Student: The target is a C40 family peptidase from Clostridium perfringens: SSVTTWSLLELGRAVPPSEMKRGDLLFFDTAGRNGHVGIWLGDGKFLNDSSSKGVSIGDLNSPYWKSNFNGNVRRIIE

The starting nanobody, numbered sequentially, is: DVQLVESGGGLVQPGGSLRLSCAASESIKRSDIMAWYRQGPGEQRELVAVITALGITFYADSVKGRFTISRDNAKNMVYLLMSNLRPEDTAVYYCNRVDAEPWGQGTQVTVSS

Predicted structure:
Amino acid sequence: SSVTTWSLLELGRAVPPSEMKRGDLLFFDTAGRNGHVGIWLGDGKFLNDSSSKGVSIGDLNSPYWKSNFNGNVRRIIE
Amino acid sequence: DVQLVESGGGLVQPGGSLRLSCAASESIKRSDIMAWYRQGPGEQRELVAVITALGITFYADSVKGRFTISRDNAKNMVYLLMSNLRPEDTAVYYCNRVDAEPWGQGTQVTVSS
Repeated sequence: SSVTTWSLLELGRAVPPSEMKRGDLLFFDTAGRNGHVGIWLGDGKFLNDSSSKGVSIGDLNSPYWKSNFNGNVRRIIE
Repeated sequence: DVQLVESGGGLVQPGGSLRLSCAASESIKRSDIMAWYRQGPGEQRELVAVITALGITFYADSVKGRFTISRDNAKNMVYLLMSNLRPEDTAVYYCNRVDAEPWGQGTQVTVSS
């Protein structure tokens, strides 16, 4: 499950998914709406806090993550 | 390319502490996401700790509560403070930007009674 403090860090500005860059926050609906957050790395990859082992790299192109990505992207560091 | 040099490893008894240092050859950009990885004997390299540009940290479950990652951008340094060390923490520790190459030589940490 996502760390609650991640969902509270929705600062910065909204970014279209087509313009995502390394460091952007991605939101997923896996634990309720916007309940899980990742950090985009580029090339389909993102950092997240996995329930099974903690910090890990997820694949946005996988069926699970693709279906749960809700399209909300935030950029905090320009 | 930025070169990263790890140091601070050594032999320590279970329950002990070590502080690893990572020196960058060039300024670490504020936007860089920095990490420590480790590789034990016969194992794949695994992500241990991450620190984002905003100072937000993430840890592998196996080290939560025992390890602390920090960064000092003015000094081009990343640190890993390891407390309450266990034999299973024995590994070569590497510093890098997340999902980046090349790798440094790492620093060996050996936890043995």

Where do they meet?

Tutor: The binder's CDR2 and nearby framework cover a hydrophobic patch including target Ile39, Leu47, Val55, Ile76 and Ile77, while CDR3 reaches target Arg22, Leu41 and Lys45. All structures and binding effects here, however believable, are computed rather than measured.

Student: Call the best design so far the template. Would its Ile33Thr mutant be a stronger or weaker candidate?

Tutor: Far weaker, the prediction says. In CDR1, Ile33 rests against target Leu47, which threonine hardly reaches. A smaller, polar side chain probably covers that leucine poorly.

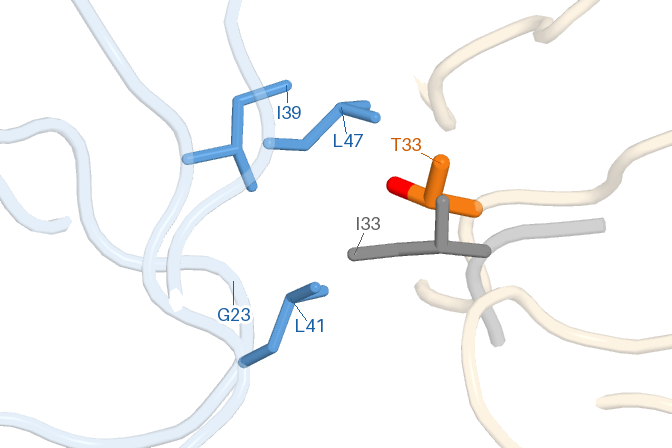
Ile33Thr near target Ile39, Leu41 and Leu47, with the old side chain gray, the new one orange and target residues blue. Each close-up shows one of several predicted models, with close polar atoms joined by dashes; a bond that most other predictions lack is treated as absent in the text.

Student: True or false: Ser31Arg would outperform the template.

Tutor: False, they are predicted to tie. This CDR1 serine has no steady contact, whereas arginine lies against target Ile77 and Glu78 and hydrogen-bonds to the latter's backbone. Those additions bring no evident benefit.

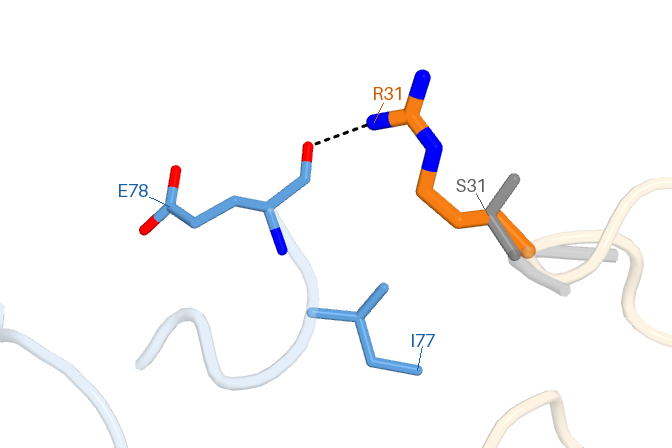
Ser31Arg with target Ile77 and Glu78.

Student: Does Arg97Ile damage binding?

Tutor: It doesn't; predicted binding is stable. Either residue at this CDR3 position only grazes target Arg22, so the charge seems dispensable. We keep the starting template.

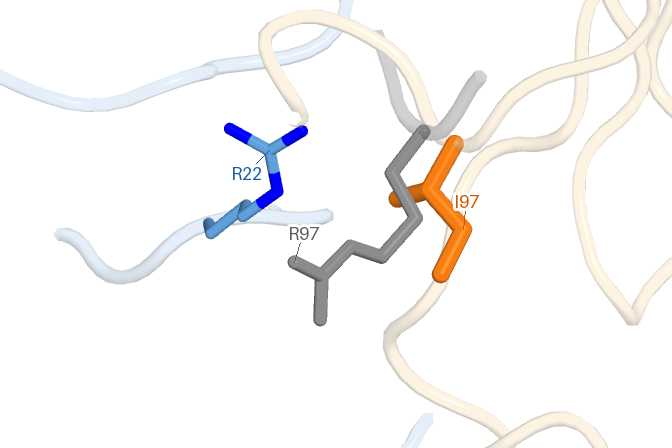
Arg97Ile with target Arg22.

Student: Would the nanobody bind better or worse after Leu54Tyr?

Tutor: Better, as modelled. Tyrosine keeps this CDR2 leucine's contacts with target Ile76 and Ile77, adds Leu25 and hydrogen-bonds to the Gly23 backbone. A broad ring with a polar tip seems to suit hydrophobic surface bordered by accessible backbone. This becomes the template.

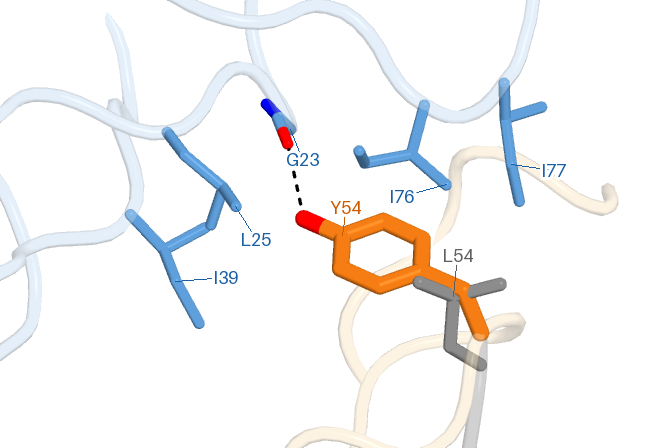
Leu54Tyr with target Gly23, Leu25, Ile76 and Ile77.

Student: Rate Tyr59Leu: helps, hurts or neutral?

Tutor: It hurts predicted binding. Tyr59, in CDR2, makes a backbone-to-backbone hydrogen bond with target Val55, which leucine scarcely contacts. Since the side chain doesn't form that bond, the ring may hold the binder's backbone in position.

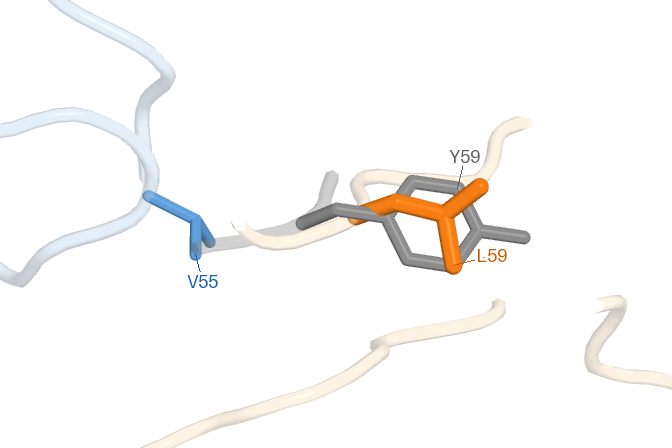
Tyr59Leu with target Val55.

Student: If Asp99His were the only difference from the template, would binding stay the same?

Tutor: No, it is expected to fall sharply. In CDR3, Asp99 forms a salt bridge with target Lys45. Histidine still touches the lysine but lacks the negative charge, a likely cause. Binder Tyr54 also loses its hydrogen bond.

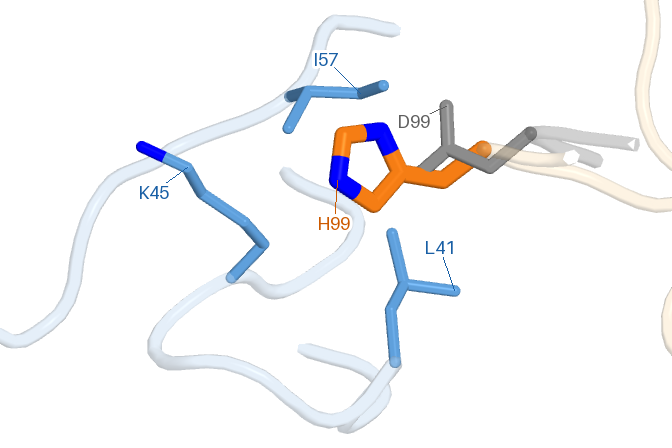
Asp99His with target Leu41, Lys45 and Ile57.

Student: Is Tyr59Asn a stronger or weaker candidate?

Tutor: Much weaker, by prediction. The backbone bond to target Val55 goes again, along with one between binder Asp61 and target Lys53. A small polar residue apparently supports this stretch even less than leucine.

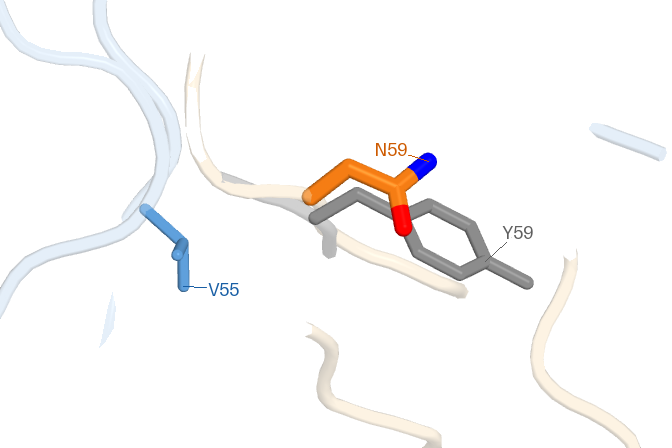
Tyr59Asn with target Val55.

Student: True or false: Val98Tyr would beat the template.

Tutor: False, it is predicted to underperform by a wide margin. Like the CDR3 valine, tyrosine uses its backbone to hydrogen-bond with target Arg22 and touches Leu41 and Leu47. It also reaches target Ile57, but binder Asp99 loses its salt bridge. The bulk may displace the loop.

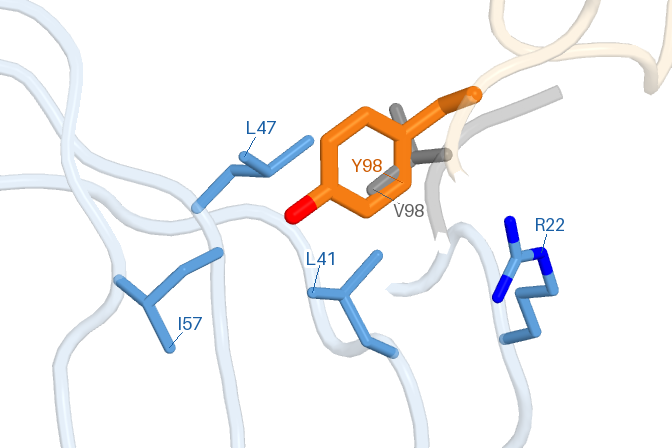
Val98Tyr with target Arg22, Leu41, Leu47 and Ile57.

Student: Is Tyr59Met damaging?

Tutor: It is; modelled binding suffers. Methionine also forfeits the backbone bond to target Val55, and binder Asp61 loses its hold on target Lys53. A flexible hydrophobic chain seems no replacement for the ring.

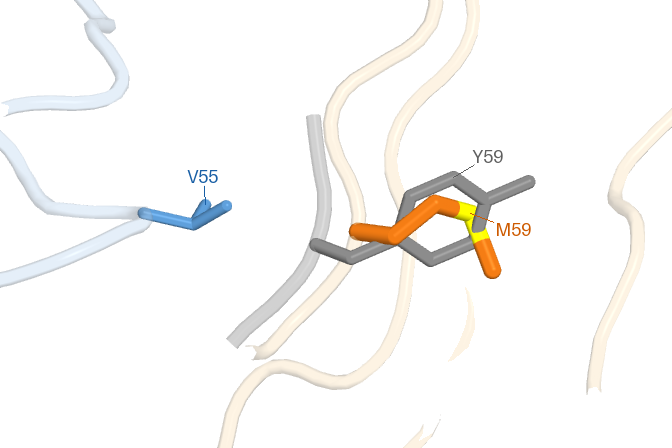
Tyr59Met with target Val55.

Student: Better or worse after Val98Met?

Tutor: Worse in the prediction, though less so than with tyrosine. Methionine retains valine's contacts and adds target Ile57, yet the neighbouring salt bridge disappears again. Both results suggest this spot suits a compact residue.

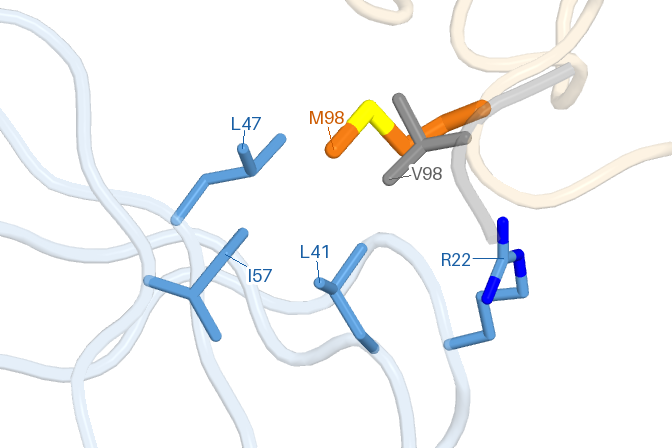
Val98Met with target Arg22, Leu41, Leu47 and Ile57.

Student: How would you rate Asp99Tyr?

Tutor: It is expected to hurt. Tyrosine lies against target Lys45 and Ile57 but cannot make the salt bridge. As with histidine, simple contact seems a poor trade for charge pairing.

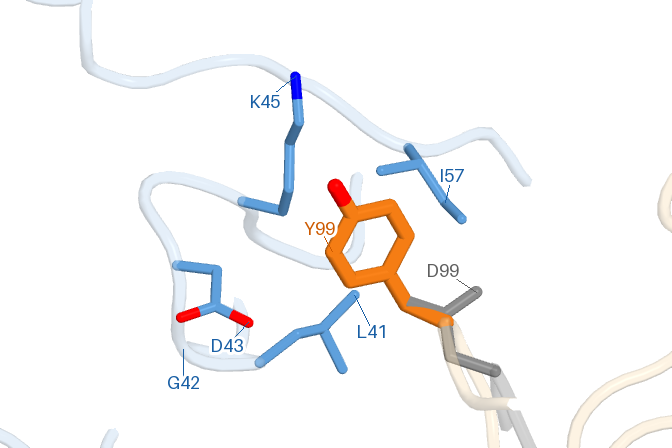
Asp99Tyr with target Leu41, Lys45 and Ile57.

Student: With Thr52Tyr alone added to the template, would binding be unchanged?

Tutor: No, predicted binding increases. This CDR2 threonine contacts only target Ile39; tyrosine also spans Gly23, Ile76 and Ile77 and takes over the hydrogen bond to the Gly23 backbone. Binder Tyr54 leaves target Ile77, meets Leu11 and bonds to the Ile76 backbone instead. Together the rings probably fill the patch more completely. This is the new template.

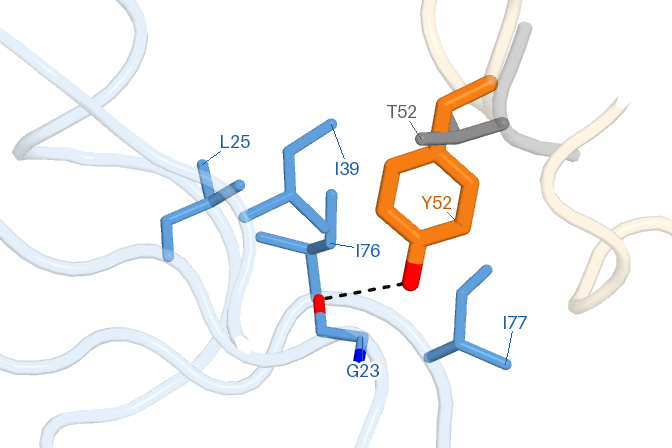
Thr52Tyr with target Gly23, Ile39, Ile76 and Ile77.

Student: Does Phe58Leu make a stronger or weaker candidate?

Tutor: Stronger, the prediction suggests. Leucine, also in CDR2, keeps phenylalanine's contacts with target Leu47, Asn48 and Val55 but gives up Ile39 and Asp49. The contacts don't explain the gain, though a smaller residue might fit better now that binder Tyr52 is present. We carry it forward.

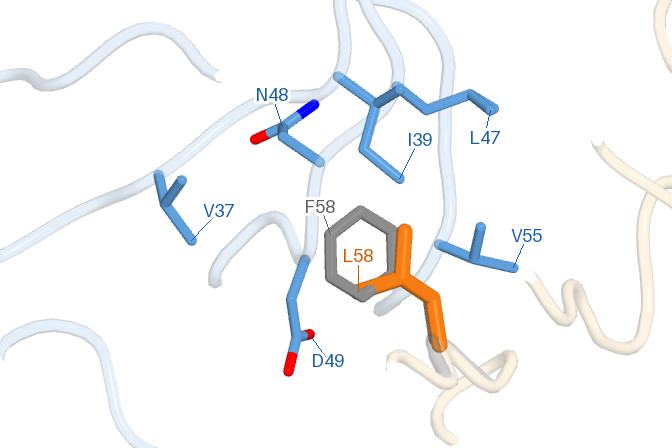
Phe58Leu with target Ile39, Leu47, Asn48, Asp49 and Val55.

Student: True or false: Ser31Asp would outperform that template.

Tutor: False, a tie is expected. Aspartate sits against target Ile77, which serine merely brushes. With arginine also neutral earlier, this position seems indifferent to charge.

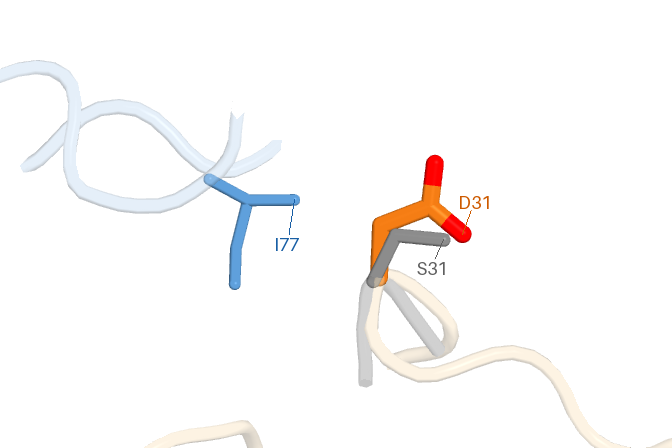
Ser31Asp with target Ile77.

Student: Does Ala53Gly harm binding?

Tutor: It doesn't; computed binding holds steady. Removing this CDR2 methyl group loosens contact with target Ile77, but binder Tyr54 regains that contact, perhaps compensating. The template keeps alanine.

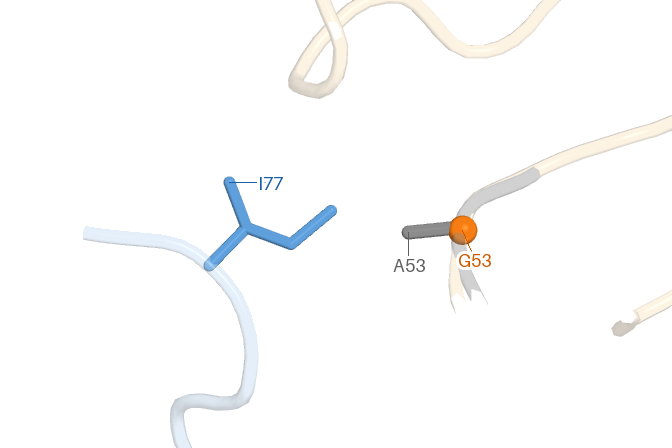
Ala53Gly with target Ile77.

Student: And better or worse after Arg30Ser?

Tutor: Neither, the prediction is similar. The CDR1 arginine leans on target Ile77 and serine hardly does, so that contact apparently contributes little. Arginine stays.

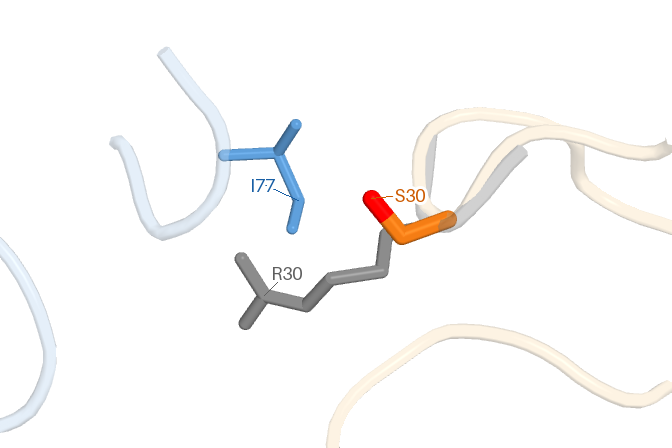
Arg30Ser with target Ile77.

Student: Which design is best overall?

Tutor: Thr52Tyr+Leu54Tyr+Phe58Leu, predicted to bind far better than the start, with a confidently modelled interface: DVQLVESGGGLVQPGGSLRLSCAASESIKRSDIMAWYRQGPGEQRELVAVIYAYGITLYADSVKGRFTISRDNAKNMVYLLMSNLRPEDTAVYYCNRVDAEPWGQGTQVTVSS

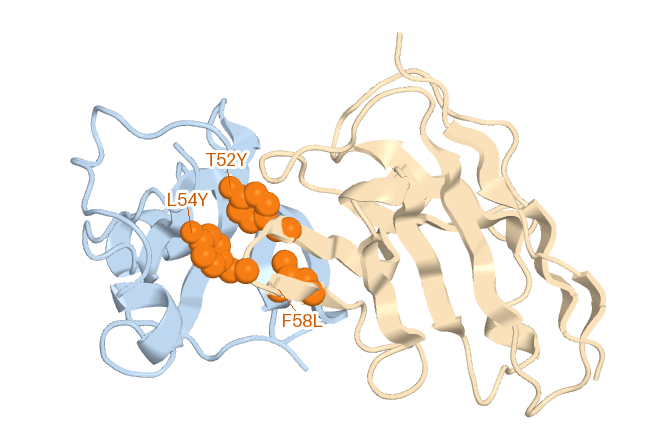
The final complex, with the target pale blue, the binder pale orange and the substituted side chains as orange spheres.

Student: So what does this target want from a binder?

Tutor: The predictions favor tyrosines at binder positions 52 and 54, covering the hydrophobic surface around target Ile76 while hydrogen-bonding to the target backbone. At 58 they favor leucine over phenylalanine, against target Leu47 and Val55. They also favor keeping Tyr59 for the backbone pairing with target Val55, compact Val98 against target Leu41 and Leu47, and acidic Asp99 opposite target Lys45.

Binder positions 30, 31, 53 and 97 tolerate the substitutions tried, without gain. The changes to avoid are swapping Ile33 for a small polar residue, as judged in the starting design, removing the ring at 59, enlarging 98 and losing the negative charge at 99.